# Mutating a minibinder against a Chitinophaga heme-binding protein

The starting design is a helical minibinder of 83 residues that rests its first two helices against its target, a heme-binding protein from Chitinophaga. All structures and outcomes here are computed predictions, not laboratory measurements.

Target sequence: MHTRDIECCFRTENLFRVLQIAVRKAASIQVPISVCIADASGLSLAFLRMDGASLVSVDLAQKKAYTAAMFKMATKDLGAFRQPAASFPMETILGGKIVTFGGGIPLLYNDHLIGAIGVSGSRAEQDHEIAQAAADAFPDIAC

Starting binder: SREFEEETGKAFSAAHNFLDDHATPEARRQFFKHLIIAIRKKPTKTLLIGARATREFLKNPKAKANAQFRSLAEEFLAAVDAQ

A model of the two together, with the target as the first chain:
Amino acid sequence: MHTRDIECCFRTENLFRVLQIAVRKAASIQVPISVCIADASGLSLAFLRMDGASLVSVDLAQKKAYTAAMFKMATKDLGAFRQPAASFPMETILGGKIVTFGGGIPLLYNDHLIGAIGVSGSRAEQDHEIAQAAADAFPDIAC
Amino acid sequence: SREFEEETGKAFSAAHNFLDDHATPEARRQFFKHLIIAIRKKPTKTLLIGARATREFLKNPKAKANAQFRSLAEEFLAAVDAQ
Repeated sequence: MHTRDIECCFRTENLFRVLQIAVRKAASIQVPISVCIADASGLSLAFLRMDGASLVSVDLAQKKAYTAAMFKMATKDLGAFRQPAASFPMETILGGKIVTFGGGIPLLYNDHLIGAIGVSGSRAEQDHEIAQAAADAFPDIAC
Repeated sequence: SREFEEETGKAFSAAHNFLDDHATPEARRQFFKHLIIAIRKKPTKTLLIGARATREFLKNPKAKANAQFRSLAEEFLAAVDAQ
């Protein structure tokens, strides 16, 4: 995938539509969230906080997007690092930017990492489901 | 379970790529320091999967493991072998 194709995926209009999918999914289950879209380097490109979303969700949505981009994995799948016997200080490794619970999902097109989405506002599993809905729609919207 | 083992292995591989490509020297030191402390307390299934992933990362000719990463990883593997 060429750099130019990646830039076309993240036109402002496409970012807005992906954010709307996340917001609509969250509203449908009555969960106020913050949602962040980041590029493949983890740079935040777009952000939205729904009315009523907690202040902590603002930071966590961005960290979840960052983590998913850097690890090229859903943040729920990093749970091995939370287990007591492993005792990983993931939050310390990048000055608190790494999150190992659900809500971050890499945005992929033809197996290429385009960016990531991060959602925070509820339980990690619900955050993941909301992020997944937006990520599932991403190829049709932006690619 | 098999799914657990696969997810854990992928998580370690992703962490290795991150530590090699993006992390600071201090972050690499802290990661392996905590792994060494953890394996010395108890060599859990999770940590042994991590050791396998570490060996595979160091053997991969496409991995450009920097000298510090390699040194720390070898220290961790030595601690594993001492168990």

On binder helix 1, Ala11, Phe12 and Ala15 gather around target Phe81, while Phe18 lies against target Met70, Phe71 and Leu94. On helix 2, Phe31, His34 and Leu35 meet the target loop carrying Phe88 and Pro89.

Each round mutates the running best, initially the starting design. Residues belong to the binder unless marked as the target's.

## Round 1: Glu7 to Gly

Does this mutation improve predicted binding?

Result: Yes, and the variant becomes the running best. Glu7, on helix 1, places a negative charge near target Asp77. Glycine hardly reaches that residue, so the gain probably reflects relief from repulsion. Phe31 also picks up contact with target Phe81.

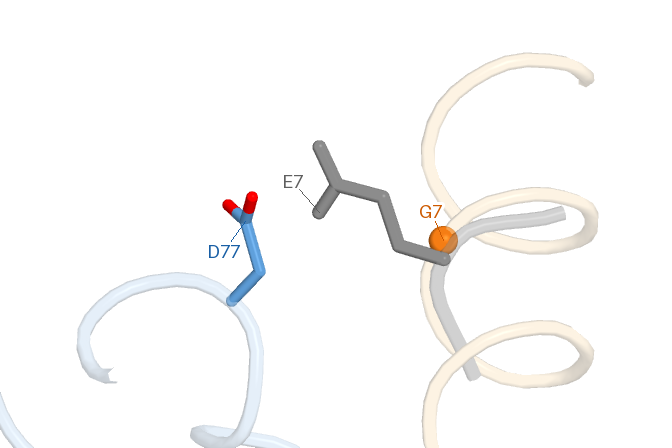
Glu7 to Gly beside target Asp77, with the old side chain gray, the new one orange and target residues blue. Only one of the repeated predictions is pictured each time, with dashes for its possible hydrogen bonds; a bond that most other predictions lack is treated as absent in the text.

## Round 2: Ala15 to Gly, Ala27 to Leu, Ala38 to Ser

How does this variant rank against the running best?

Result: Far below it in predicted binding, with no reliable placement on the target. Beforehand, Ala15 sits against target Phe81, Ala27 grazes target Ile93 and Leu94, and Ala38 grazes target Ala85. Glycine may remove a useful methyl group and loosen helix 1, but its effect is not isolated.

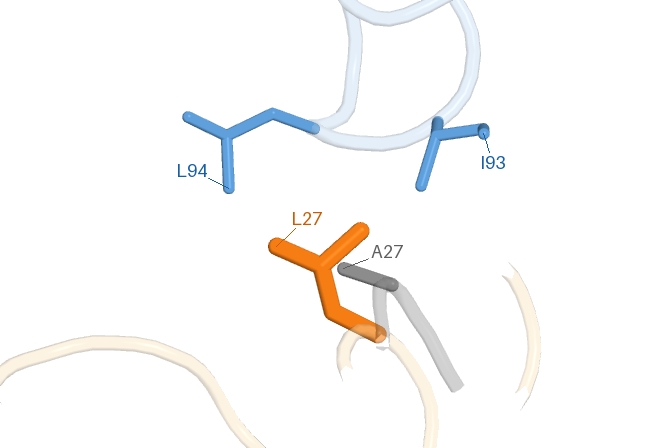
Ala27 to Leu near target Ile93 and Leu94.

## Round 3: His22 to Tyr, Phe31 to Asn, Leu47 to Glu

Which way, if any, does predicted binding move?

Result: Sharply downward, and the binder's position becomes uncertain. In the running best, His22 touches target Met70, Phe31 meets target Phe81 and Met90, and Leu47 skims target Ala85. Polar asparagine plausibly suits that oily patch less well than phenylalanine, though any of the three could contribute.

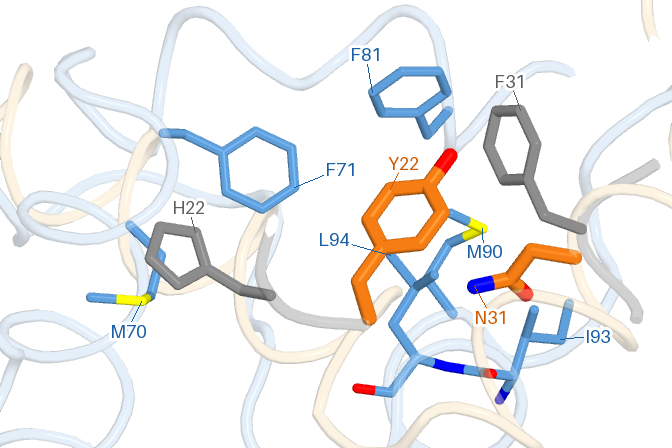
His22 to Tyr and Phe31 to Asn, with target Met70, Phe81 and Met90.

## Round 4: Ala11 to Trp, Phe31 to Met, Ala38 to Tyr

Do these mutations improve modelled binding?

Result: No, they make it far worse, and no dependable complex emerges. Ala11 and Phe31 both lie against target Phe81, while Ala38 only brushes target Ala85. Large rings in place of the two alanines may crowd the interface just as position 31 loses its own ring.

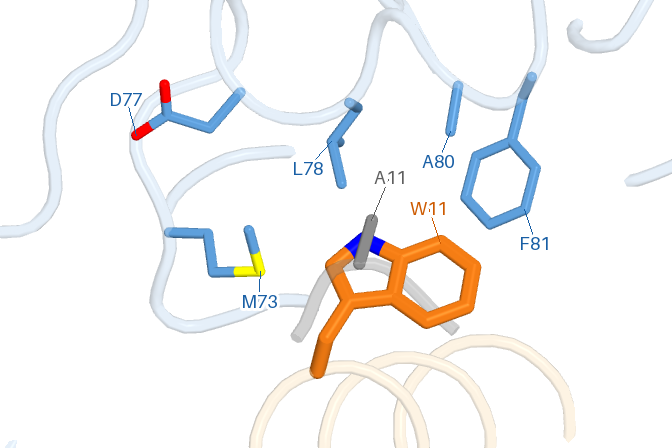
Ala11 to Trp among target Met73, Leu78 and Phe81.

## Round 5: His34 to Asp

Where does this variant stand against the running best?

Result: Below it in predicted binding. His34, on helix 2, touches target Phe88 and Ile93, whereas aspartate keeps only the first. Phe31 also trades target Phe81 for target Ile93. A short, charged side chain is probably a poorer cover for these hydrophobic residues than the histidine ring.

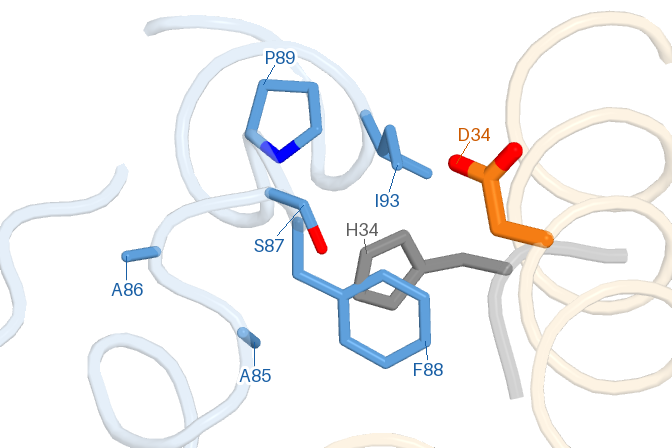
His34 to Asp beside target Phe88, Pro89 and Ile93.

## Round 6: Ala11 to Met, Phe12 to Leu, His22 to Tyr

Does predicted binding rise, fall or hold?

Result: It falls steeply, leaving no trustworthy bound arrangement. Ala11 and Phe12 both contact target Phe81 in the running best, and His22 contacts target Met70. Reshaping two neighbours of one target ring may spoil their fit, although the tyrosine could also matter.

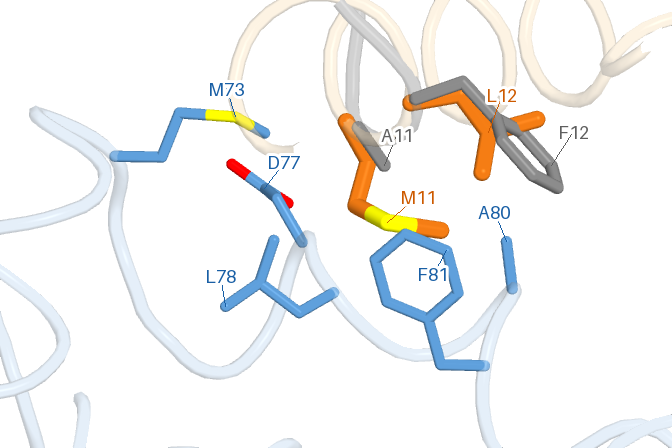
Ala11 to Met and Phe12 to Leu around target Leu78 and Phe81.

## Round 7: Ala14 to Gln, Phe31 to Trp, His34 to Phe

Is this variant expected to bind better?

Result: No, far worse, and its placement is unresolved. Ala14 faces target Phe71 and Met73, Phe31 faces target Phe81 and Met90, and His34 faces target Phe88 and Ile93. All three replacements are larger, so together they may exceed the available room.

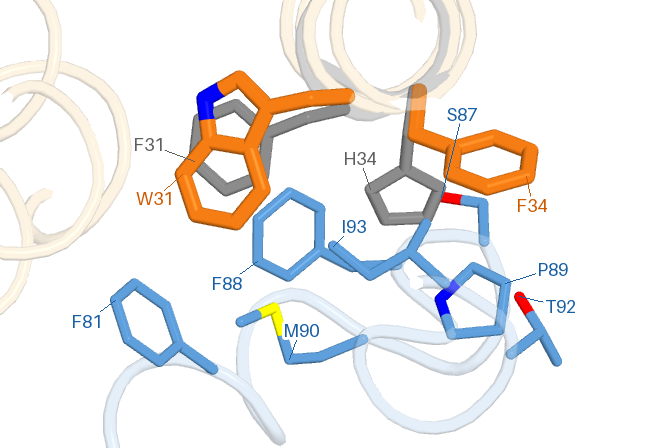
Phe31 to Trp and His34 to Phe, with target Phe81, Phe88, Met90 and Ile93.

## Round 8: Phe31 to Ala

How does this variant rank against the running best?

Result: Far below it in computed binding, with no convincing fit to the target. Alanine removes the ring that reaches from helix 2 to target Phe81 and Met90. Because this mutation stands alone, it gives good reason to regard Phe31 as a hydrophobic anchor.

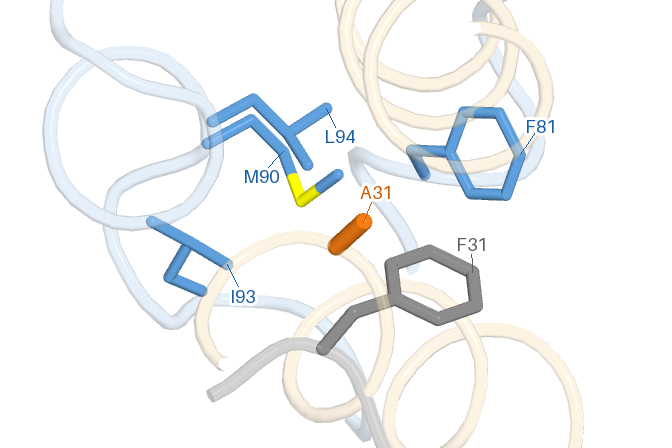
Phe31 to Ala opposite target Phe81 and Met90.

## Round 9: Ala11 to Leu, Ala15 to Leu, Phe31 to Ser

In which direction, if any, does predicted binding change?

Result: Strongly downward, and the binder cannot be placed reliably. All three original residues touch target Phe81. Losing the Phe31 ring may be enough to explain the drop, so this round says little about the leucines themselves.

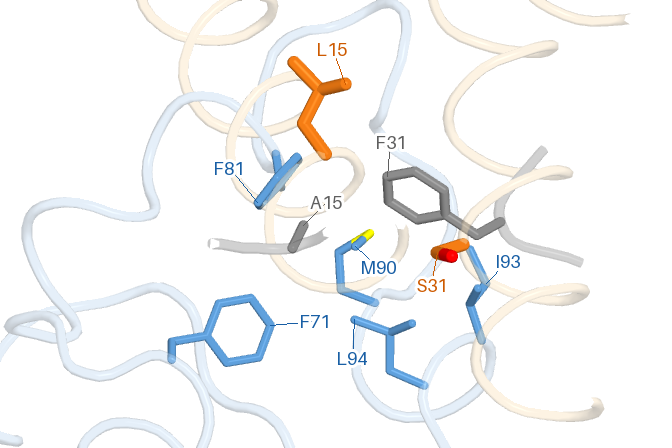
Phe31 to Ser and Ala15 to Leu near target Phe71, Phe81 and Met90.

## Round 10: Ala27 to Ile, Phe31 to Val, His34 to Trp

Do these mutations strengthen predicted binding?

Result: No, they weaken it greatly, and the bound position is unclear. Along helix 2, Ala27 skims target Ile93 and Leu94, Phe31 meets target Phe81 and Met90, and His34 meets target Phe88 and Ile93. Extra bulk on either side apparently fails to compensate for a smaller residue 31.

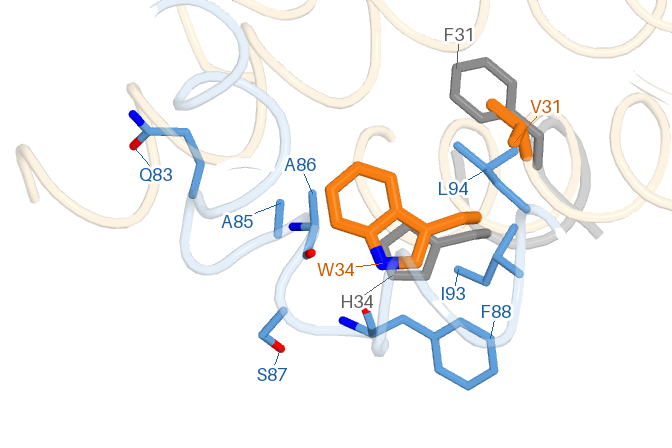
His34 to Trp and Phe31 to Val, with target Phe88, Ile93 and Leu94.

## Round 11: Phe18 to Tyr, Leu19 to Ile, Ala27 to Glu

Where does this variant rank beside the running best?

Result: Far above it in predicted binding, and all three mutations carry forward. Tyr18 keeps the ring contacts with target Met70, Phe71 and Leu94, adds packing against target Tyr66 and Ile98, and forms a hydrogen bond to that Tyr66. Ile19 and Glu27 settle against target Leu94, which their predecessors only graze. Phe31 exchanges target Phe81 for target Ile93.

Tyrosine offers a polar tip while preserving an aromatic face, which seems well suited to this site. Still, the gain belongs to the three mutations together.

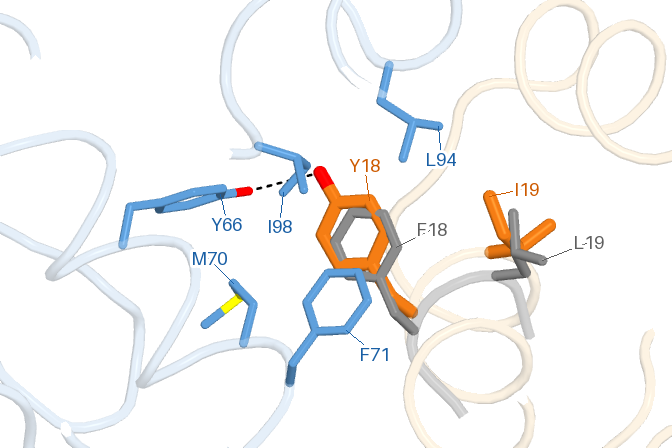
Phe18 to Tyr and Leu19 to Ile among target Tyr66, Met70, Phe71, Leu94 and Ile98.

## Round 12: Gly7 to Lys, Glu27 to Gln, Asn60 to Thr

Which way, if any, does modelled binding shift?

Result: Upward, making this the running best. Where glycine has no lasting contact, Lys7 lies against target Asp77 and forms a salt bridge with it. Gln27 stays on target Leu94 without glutamate's charge, and loop position 60 has no steady target contact before or after. Lys10 and Ala11 gain contact with target Met73, and Ala15 with target Phe71. Better charge matching is a plausible reason, though no mutation is tested alone.

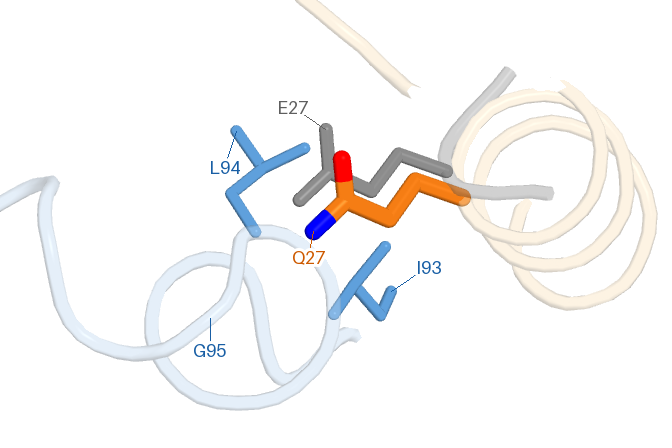
Glu27 to Gln beside target Ile93, Leu94 and Gly95.

## Round 13: Ala11 to Val, His22 to Asn, Phe31 to Glu

Does this combination improve predicted binding?

Result: No, it makes it far worse, with no credible docked arrangement. In the running best, Ala11 touches target Met73 and Phe81, His22 touches target Met70, and Phe31 now rests on target Phe88 and Met90. Burying a charge in place of that ring is likely costly, whatever the other mutations contribute.

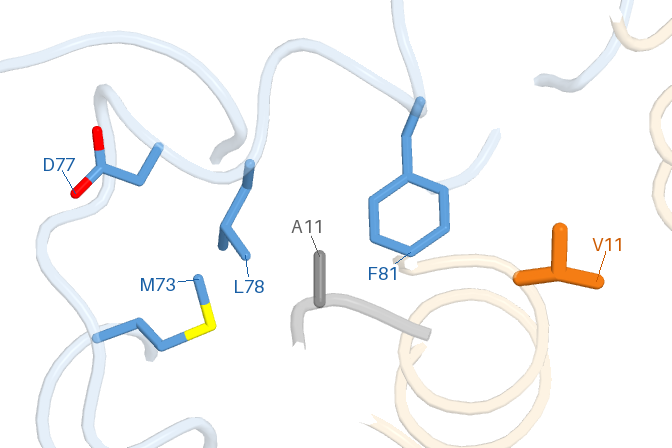
Ala11 to Val near target Met73 and Phe81.

## Round 14: Tyr18 to Val, Thr46 to Ala, Leu47 to Met

How does this variant compare with the running best?

Result: It ranks lower in predicted binding. Val18 retains target Met70, Phe71 and Leu94 but loses target Tyr66 and Ile98, including the hydrogen bond. On helix 3, position 46 lets go of target Ala80, while Met47 reaches target Ala86.

Gln27 gains packing and a backbone hydrogen bond with target Ile93, but Gln30 and His34 lose that residue, and Ile19 loses target Leu94. The pattern supports a role for tyrosine's reach without isolating it.

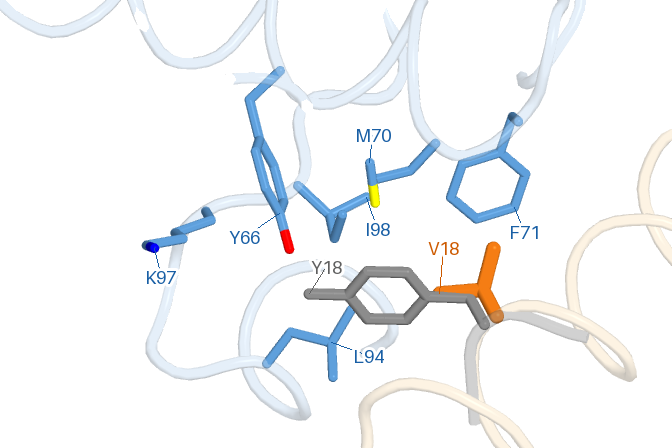
Tyr18 to Val among target Tyr66, Met70, Phe71, Leu94 and Ile98.

## Round 15: Ala14 to Ile

Does computed binding go up, go down or stay level?

Result: It goes far down. Isoleucine still touches target Phe71, as alanine does, but Tyr18 loses that ring and His22 loses target Met70. A side chain branched close to the backbone may wedge this part of helix 1 away from the target.

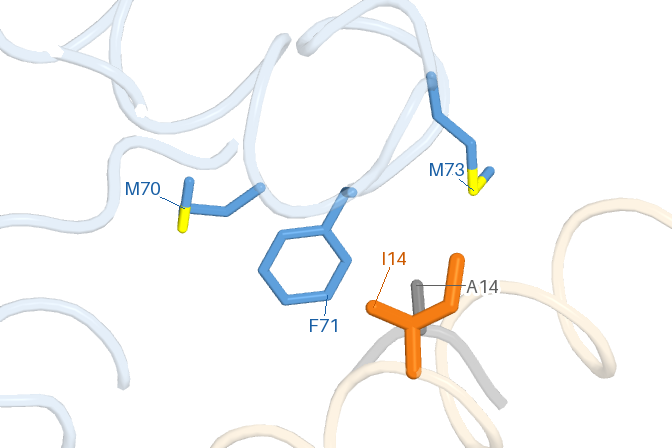
Ala14 to Ile beside target Met70, Phe71 and Met73.

## Round 16: Lys7 to Arg

Does arginine improve predicted binding?

Result: No, it is roughly neutral, so Lys7 stays. Arginine remains against target Asp77 but lacks the salt bridge. That particular bridge therefore seems dispensable, and a nearby positive charge may serve about as well.

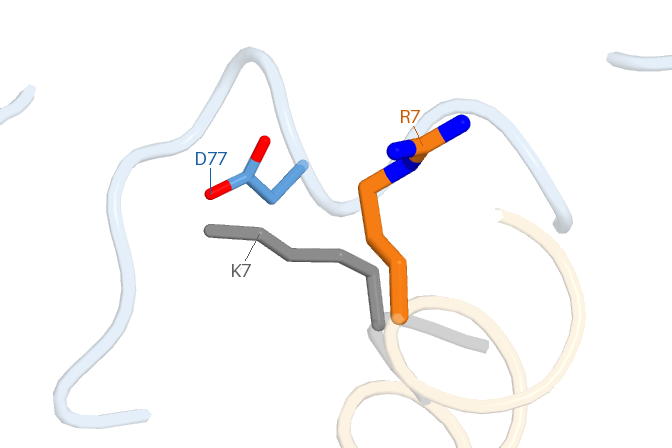
Lys7 to Arg next to target Asp77.

## Round 17: Lys10 to Arg

How does this variant rank against the running best?

Result: About level in predicted binding, so Lys10 stays. Both side chains extend from helix 1 to lie against target Met73. Each has a hydrocarbon stem and a positive tip, which probably makes them interchangeable here.

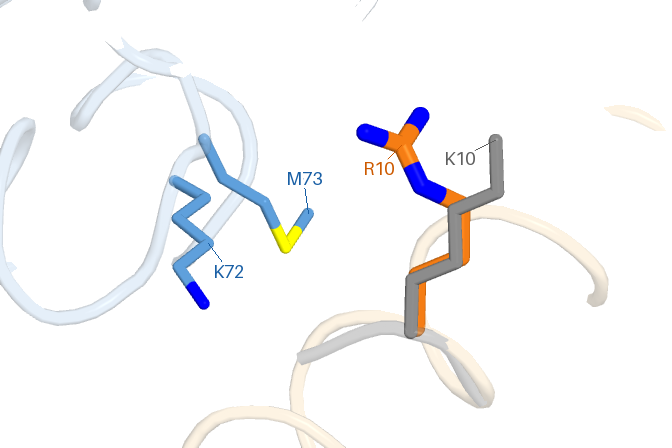
Lys10 to Arg near target Lys72 and Met73.

## Round 18: Lys10 to Tyr, Ala14 to Lys, Phe31 to Val

In which direction, if any, does predicted binding move?

Result: Downward, and the running best is unchanged. Tyr10 keeps contact with target Met73, and Lys14 with target Phe71. Val31 holds target Phe88 but exchanges target Met90 for target Ile93. Losing the ring may contribute, but the contacts do not explain why the drop is milder than in other variants at positions 14 and 31.

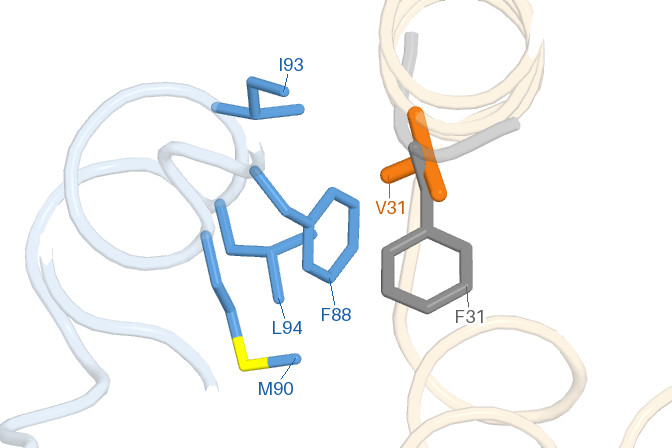
Phe31 to Val among target Phe88, Met90, Ile93 and Leu94.

## The overall best design

The round 12 variant ranks best, far above the start in predicted binding, and its interface is modelled with confidence. Relative to the start, it carries Glu7 to Lys, Phe18 to Tyr, Leu19 to Ile, Ala27 to Gln and Asn60 to Thr.

Final binder: SREFEEKTGKAFSAAHNYIDDHATPEQRRQFFKHLIIAIRKKPTKTLLIGARATREFLKTPKAKANAQFRSLAEEFLAAVDAQ

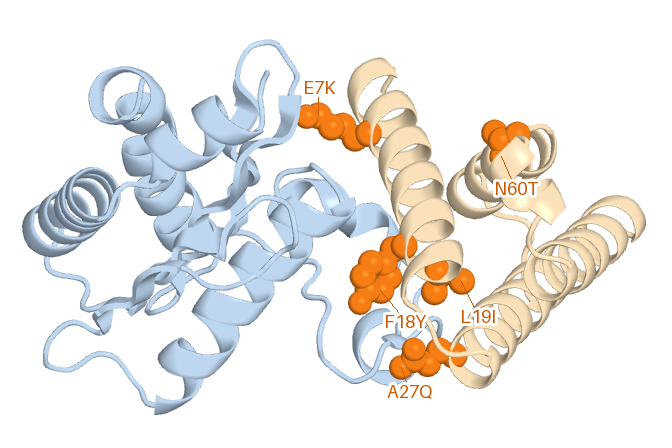
The whole final complex, with the target pale blue, the binder pale orange and side chains that differ from the start as orange spheres.

## What this target wants from a binder

The predictions favor two aromatic anchors on a largely hydrophobic surface. Phe31 covers target Phe88 and Met90, and every variant replacing it ranks lower. Tyr18 lies against target Met70, Phe71, Leu94 and Ile98 while hydrogen bonding to target Tyr66, though its evidence comes from combined mutations. Ile19 and Gln27 add packing on target Leu94, and histidine is preferred to aspartate at position 34.

Along helix 1, the favored design keeps Phe12, His22 and alanines at 11, 14 and 15, close against target Met70, Phe71, Met73 and Phe81. Of these, only Ala14 is tested alone. Lysine and arginine serve about equally at positions 7 and 10.

The predictions argue against a negative charge facing target Asp77, a branched residue such as isoleucine at position 14, and giving up the phenylalanine at position 31.